Researcher: The target is a sigma-70 family RNA polymerase sigma factor from Corynebacterium.

Target sequence: MTWDEERECVRRAKSGDGEAFGALWKCAEKKVWAVCLGITSNRSDAEEAIAEAMCKSWQGLDRFLEKSRFSTWLCQIASNICKNKVSRRREFPDSETGTDLASNTTDIGDRVADTQAVRWAVSQLSDEFREAIVLREVGGLAYKEIAIQQGVNIQTVKTRIFRARKALQDLLGGDDATGANTPVPVS

Starting binder: MASSRLSRFELAELYLNYAFAQMIERIFEERRAENGDDDDDESSKKEKKFSSFVEKFEKAYKEFRSQ

This is the structural model for those sequences.
Amino acid sequence: MTWDEERECVRRAKSGDGEAFGALWKCAEKKVWAVCLGITSNRSDAEEAIAEAMCKSWQGLDRFLEKSRFSTWLCQIASNICKNKVSRRREFPDSETGTDLASNTTDIGDRVADTQAVRWAVSQLSDEFREAIVLREVGGLAYKEIAIQQGVNIQTVKTRIFRARKALQDLLGGDDATGANTPVPVS
Amino acid sequence: MASSRLSRFELAELYLNYAFAQMIERIFEERRAENGDDDDDESSKKEKKFSSFVEKFEKAYKEFRSQ
């Protein structure tokens, strides 16, 4: 969807056109789900966050200033919901955590093992570092858009991204996940 | 309508995994640039593993985009 097509759909949706809103969501849904899954590391939490984000974005559509792509704004809404779910899961943990495995297997499962190792490494980041790196790399948000989301200046976002990338390099390139001594950065 | 090979969740997970794989490849490319030629066997093996991983997911993602 082009920027001009998106602006037209947003105008129609703000006037109450549910089909225009559905079209906006259909174009953005994959990215927003991926952001939710990247932040929560939990399929159930990500599915709940998507449903809540759809509802909140419809209710708050008049507050969308159109200074960014619609998907950027949706990712910001969804990220806030995901952070609450991550916080609640820590306070009231259950048996399902979205655990991943780091493995050096060489069989047919290498693609799955590599995916799990990367997902695990990202899940070890501090909340602010994980949010920043997921919004940047999965959501495609500009540094200034992440700065708005996190309530900090752009230089703080650049530092968070740099430190997050360094931590991922150490987790994945230095030691195996089973015995890694590399500290995960905190805010 | 194109064929529904993947569920909406599976498409989102593919997108996430591809985005992460690209990120990791860039991280290790930057490490090589900082260190010059890489002499560390274990580090070099991990970097090659992630580059191969990115190539496999790039193919799957291009197939998805063509739907």

Modeller: Every structure and binding outcome here is computed, not measured.

Researcher: What does R31K/F53H/F57I do to the binder?

Modeller: It is predicted to bind better and becomes the template, the design that further mutations build on. Binder K31 keeps arginine's contact with target Q169. On the second helix, H53 retains target D114 but leaves R111 and T115, while I57 settles against T115, which phenylalanine only grazed. No single mutation can take the credit.

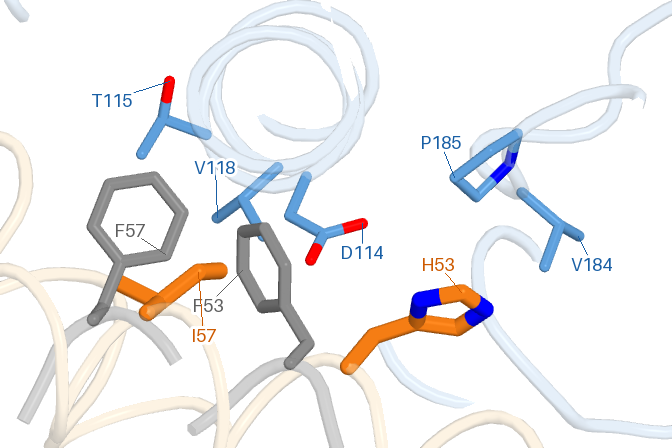
F53H/F57I near target D114 and T115, with the old binder overlaid on the new pose: old side chains gray, new orange, target residues blue. Throughout, dashed lines are the polar contacts of just the one model drawn; the text counts only contacts that most of the models share.

Researcher: And I27K/I57P?

Modeller: Predicted binding is far worse, with no reliable placement, so the template stays. Binder I27 lay against target R165, L168 and Q169, and I57 against T115. Lysine may be repelled by R165, and proline may disrupt the second helix.

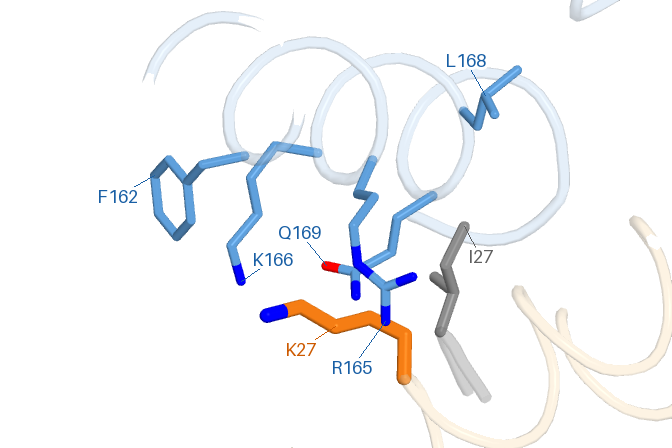
I27K, overlaid on the earlier pose, near target R165, L168 and Q169.

Researcher: What about F9Y/I57L?

Modeller: This pair is predicted to bind better and is carried forward. Binder Y9 covers target W33, L37 and R43 as phenylalanine did, while L57 loses the T115 contact. Elsewhere, binder Y15 gains a hydrogen bond to target V138's backbone, and Y61 one to target K30, so the benefit may be indirect.

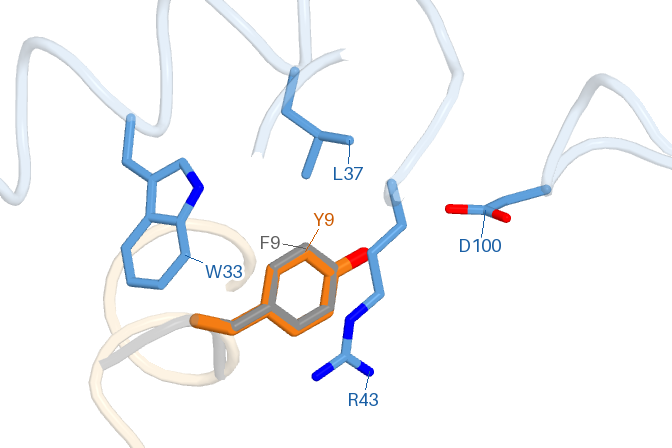
F9Y beside target W33, L37 and R43.

Researcher: How does K31P/E34D fare?

Modeller: It is predicted to bind worse and is dropped. Binder position 31 loses target Q169, and position 34 its faint touch on K166. Binder Y15's hydrogen bond and H53's packing against target D114 also disappear, perhaps because proline distorts the first helix.

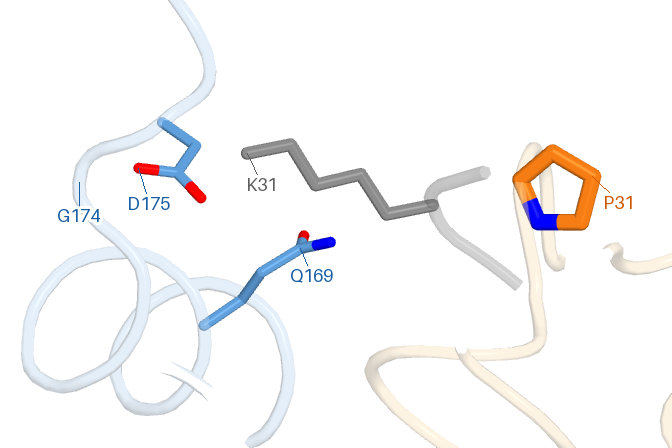
K31P near target Q169, G174 and D175.

Researcher: What happens with A12P/E13I/A19L?

Modeller: Binding is expected to be far worse, and no dependable complex emerges. In the template, which stays, A12 and A19 sit against target W33 and V138, and E13 forms a salt bridge with target R119. Proline could break the helix, isoleucine cannot pair charges, and leucine might crowd its site.

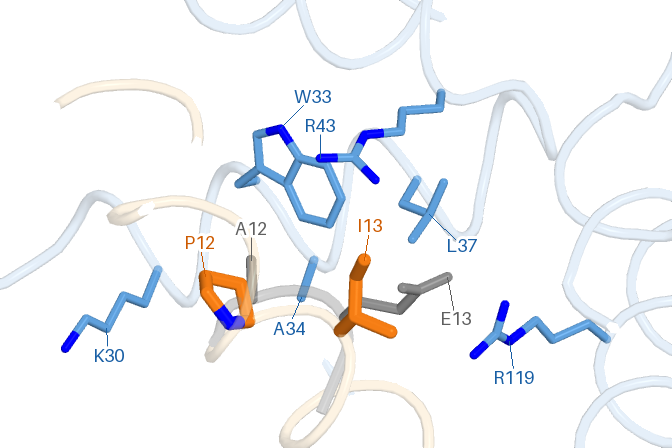
A12P/E13I near target W33, L37 and R119.

Researcher: And R8V/Y15F/F20L?

Modeller: Predicted binding improves, making this the template. Binder V8 trades a salt bridge with target E29 for packing on E29 and W33. F15 gives up the hydrogen bond and target K31 but keeps K30, A34 and V138. L20 holds target V118, V122 and V138 without reaching R119 or V134. Nonpolar fit may matter more here than the lost polar bonds.

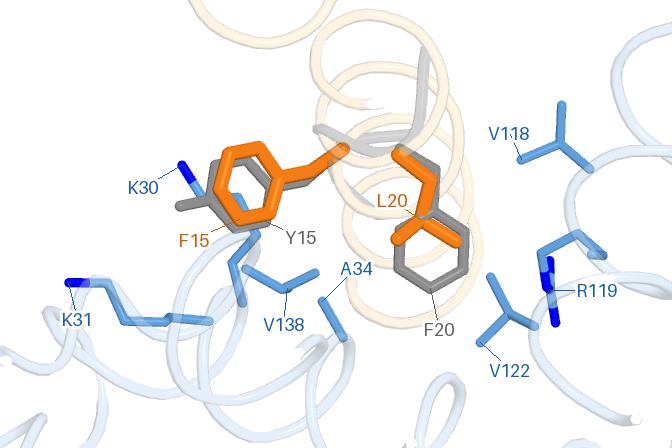
Y15F/F20L among target K30, A34, V118, V122 and V138.

Researcher: What comes of Y9E/L16I/R65T?

Modeller: It is predicted to bind far worse and is discarded. Binder E9 loses target L37 and R43 and brings negative charge near target E47. I16 loses target G38 and V138, suggesting that shape matters as well as hydrophobicity. Binder position 65 only brushes target K30 either way.

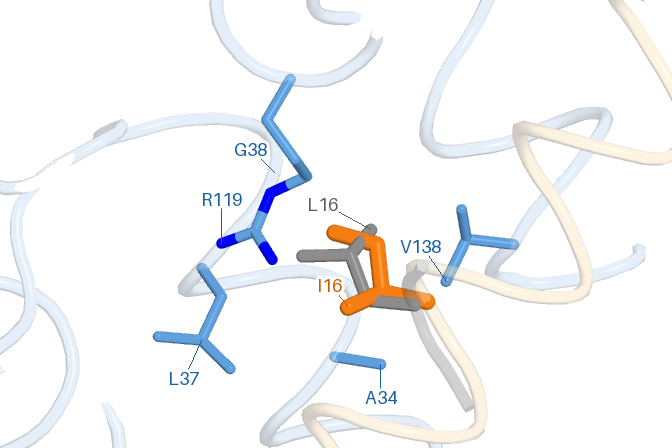
L16I among target A34, L37, G38, R119 and V138.

Researcher: How about L16Y/E42S?

Modeller: Modelled binding is far worse, leaving the template unchanged. The binder has no trustworthy position. Its E42 had no lasting target contact, whereas L16 nestled among target A34, L37, G38, R119 and V138, so the bulkier tyrosine is the likelier cause.

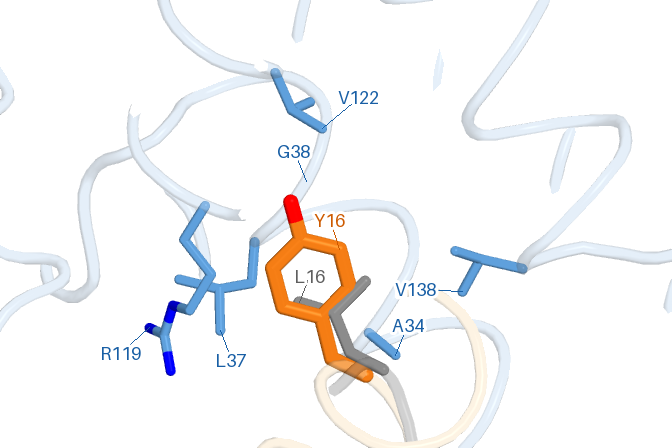
L16Y near target A34, L37, G38 and V138.

Researcher: And L20A/R65Y?

Modeller: This is also predicted to bind far worse, without a settled pose, and is not kept. Alanine probably cannot reach the target valines 118, 122 and 138 that binder L20 covered. Binder R65 hardly met the target, though its replacement could contribute.

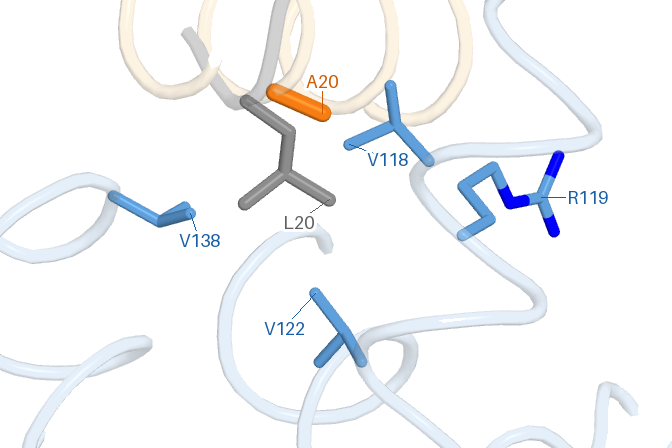
L20A facing target V118, V122 and V138.

Researcher: What does L16A/I24R do?

Modeller: The prediction is far worse binding, with uncertain placement, so the template stands. Alanine likely leaves binder L16's site underfilled, while arginine brings charge to where I24 met the target's nonpolar V118, L168 and L172.

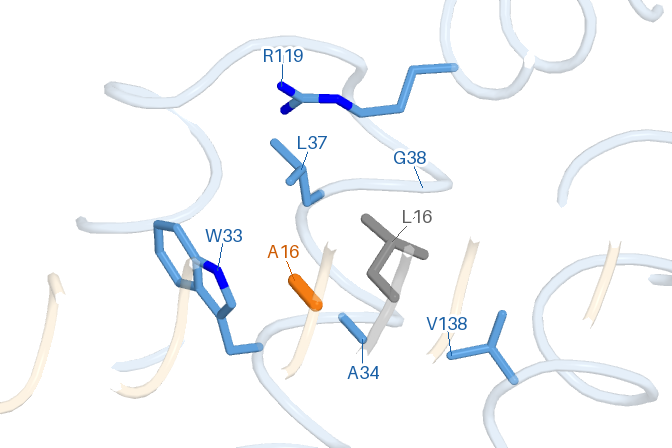
L16A beside target A34, L37, G38 and V138.

Researcher: What about M23W/I24Y/K31T?

Modeller: It is expected to bind far worse and is set aside, lacking a credible pose. Binder M23 fitted against target I133, E137 and L168, next to I24's patch. Large rings may overfill this region, and threonine may fall short of target Q169.

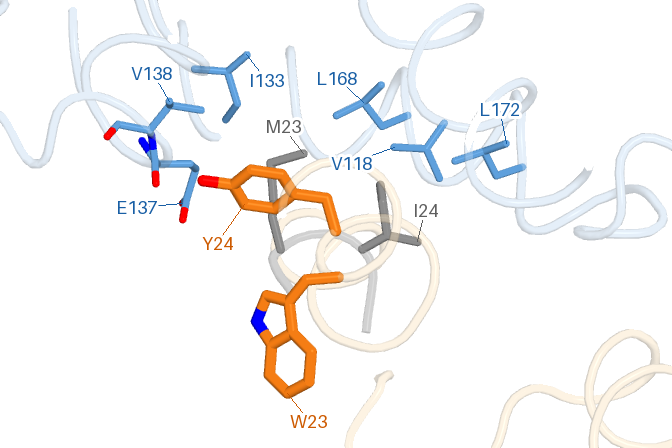
M23W/I24Y, overlaid on the earlier pose, near target V118, I133, L168 and L172.

Researcher: And L16Y/F28D?

Modeller: Predicted binding is again far worse, with no clear arrangement, and neither mutation stays. Besides enlarging binder position 16, this replaces F28's ring, which rested on target L172 and G173, with a charge that probably suits that surface poorly.

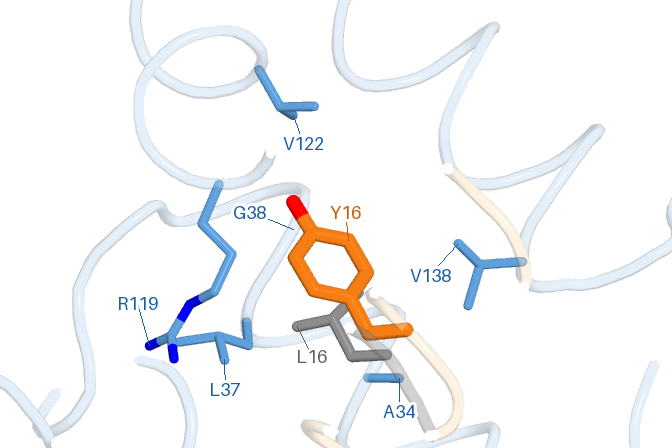
L16Y among target L37, G38, R119 and V138.

Researcher: How does A12S/F15Y/H53R turn out?

Modeller: It is predicted to bind worse, so the template holds. Binder S12 and Y15 form hydrogen bonds to the target backbone at K30 and V138, and R53 a salt bridge with target D114. However, they respectively lose packing on target A34, K30 and R111, which may outweigh those bonds.

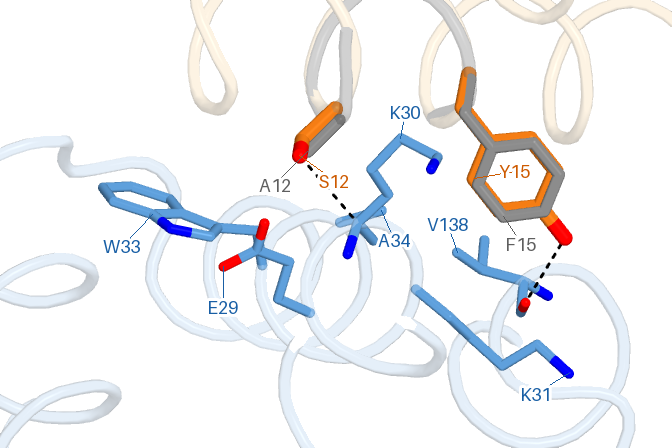
A12S/F15Y near target K30, W33, A34 and V138.

Researcher: And A12S/F50Y?

Modeller: This combination is predicted to bind better and becomes the template. Binder S12 again bonds to target K30's backbone. Y50 only skims target D114 and V118, where phenylalanine packed, while binder F28 gains target Q169 and K46 gains G173. Since A12S appears in both rounds, its partners seem to decide the direction.

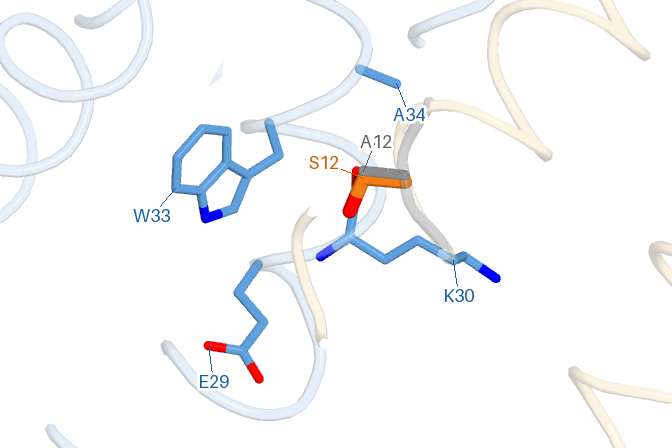
A12S beside target K30, W33 and A34.

Researcher: What follows from L11V/N17D?

Modeller: Computed binding is worse, and both are dropped. Binder V11 still touches target K30, and D17 turns a hydrogen bond with target R119 into a salt bridge. But binder Y9 loses target L37 and R43, which E13 picks up, and L16 loses R119. The new charge pairs apparently do not repay the lost packing.

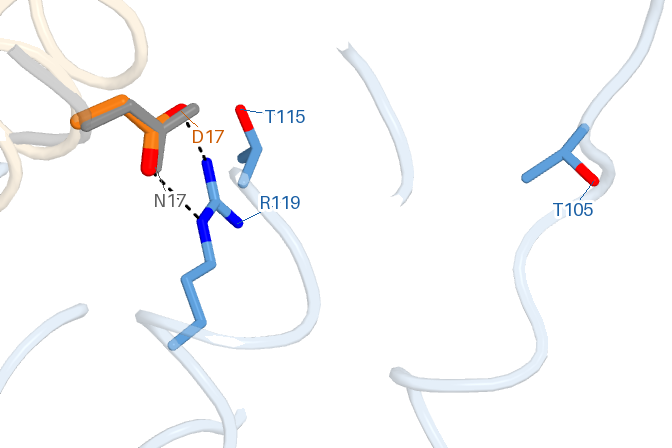
N17D near target T115 and R119.

Researcher: What about L16Y/M23K/K46W?

Modeller: It is predicted to bind far worse, cannot be placed reliably, and is rejected. Alongside the tyrosine at 16, lysine puts charge in binder M23's largely nonpolar site. Tryptophan probably cannot reproduce binder K46's hydrogen bonds to the target backbone at L172 and G174.

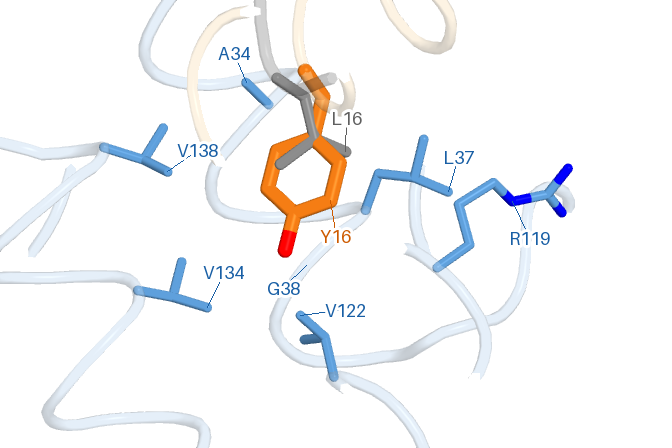
L16Y near target A34, G38, V134 and V138.

Researcher: And A19K/K49M?

Modeller: Predicted binding is essentially unchanged, so the template remains. Binder K19 contacts target V138 as alanine did, while M49 gives up the salt bridge to target D114. That bridge seems dispensable, unless the mutations offset each other.

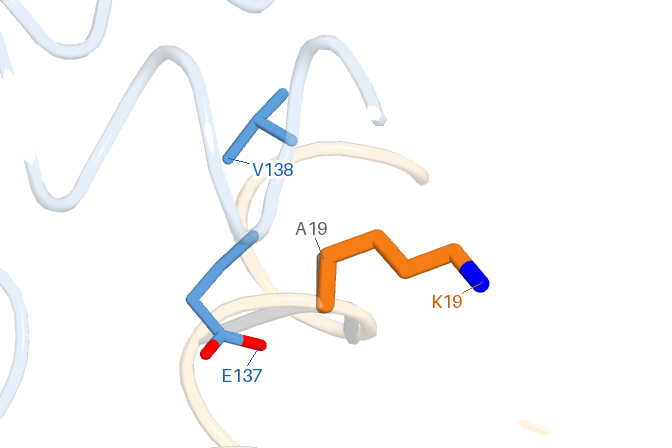
A19K beside target E137 and V138.

Researcher: How does L16Y/A60E fare?

Modeller: It is predicted to bind far worse and is not adopted. Binder Y16 keeps leucine's neighbours, and E60 gains a salt bridge with target R111. Yet binder Y9 loses target L37 and R43, and S12 its backbone hydrogen bond. Accommodating tyrosine may displace that end of the helix.

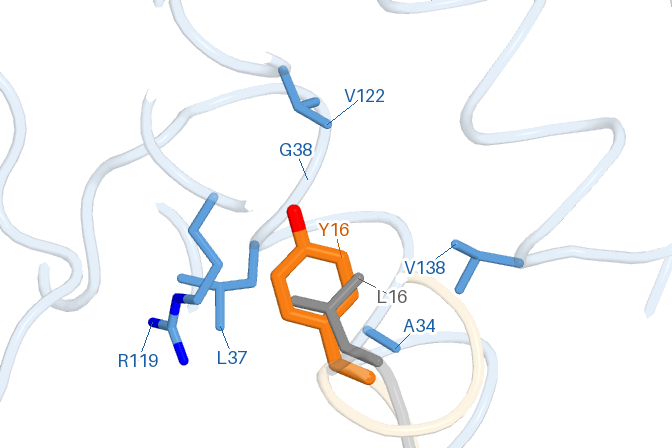
L16Y among target A34, L37, R119 and V138.

Researcher: Which design is best overall?

Modeller: The template carrying R8V/F9Y/A12S/Y15F/F20L/R31K/F50Y/F53H/F57L. It is predicted to bind far better than the start, with a confidently modelled interface.

Final sequence: MASSRLSVYELSELFLNYALAQMIERIFEEKRAENGDDDDDESSKKEKKYSSHVEKLEKAYKEFRSQ

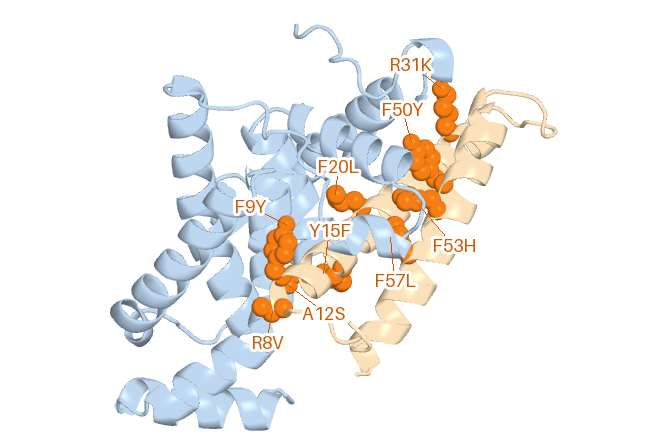
The final complex, with target pale blue, binder pale orange and side chains differing from the start as orange spheres.

Researcher: What does this target want from a binder?

Modeller: The predictions favor a largely nonpolar face on the first helix: an aromatic at 9 against target W33 and L37, phenylalanine at 15, and leucines at 16 and 20 facing target A34, G38 and the nearby valines. Binder M23, I24, I27 and F28 extend that face across target I133, L168 and L172. Around it, the favored design has a small residue at 12, E13 and N17 pairing with target R119, and K46 bonding to the target backbone.

They disfavor helix prolines, charges on the nonpolar face, shrinking position 20, large rings at 23 and 24, and polar bonds gained at the expense of position 9's packing. Above all, they favor keeping L16: every variant replacing it is predicted to bind far worse, although each carries other mutations too.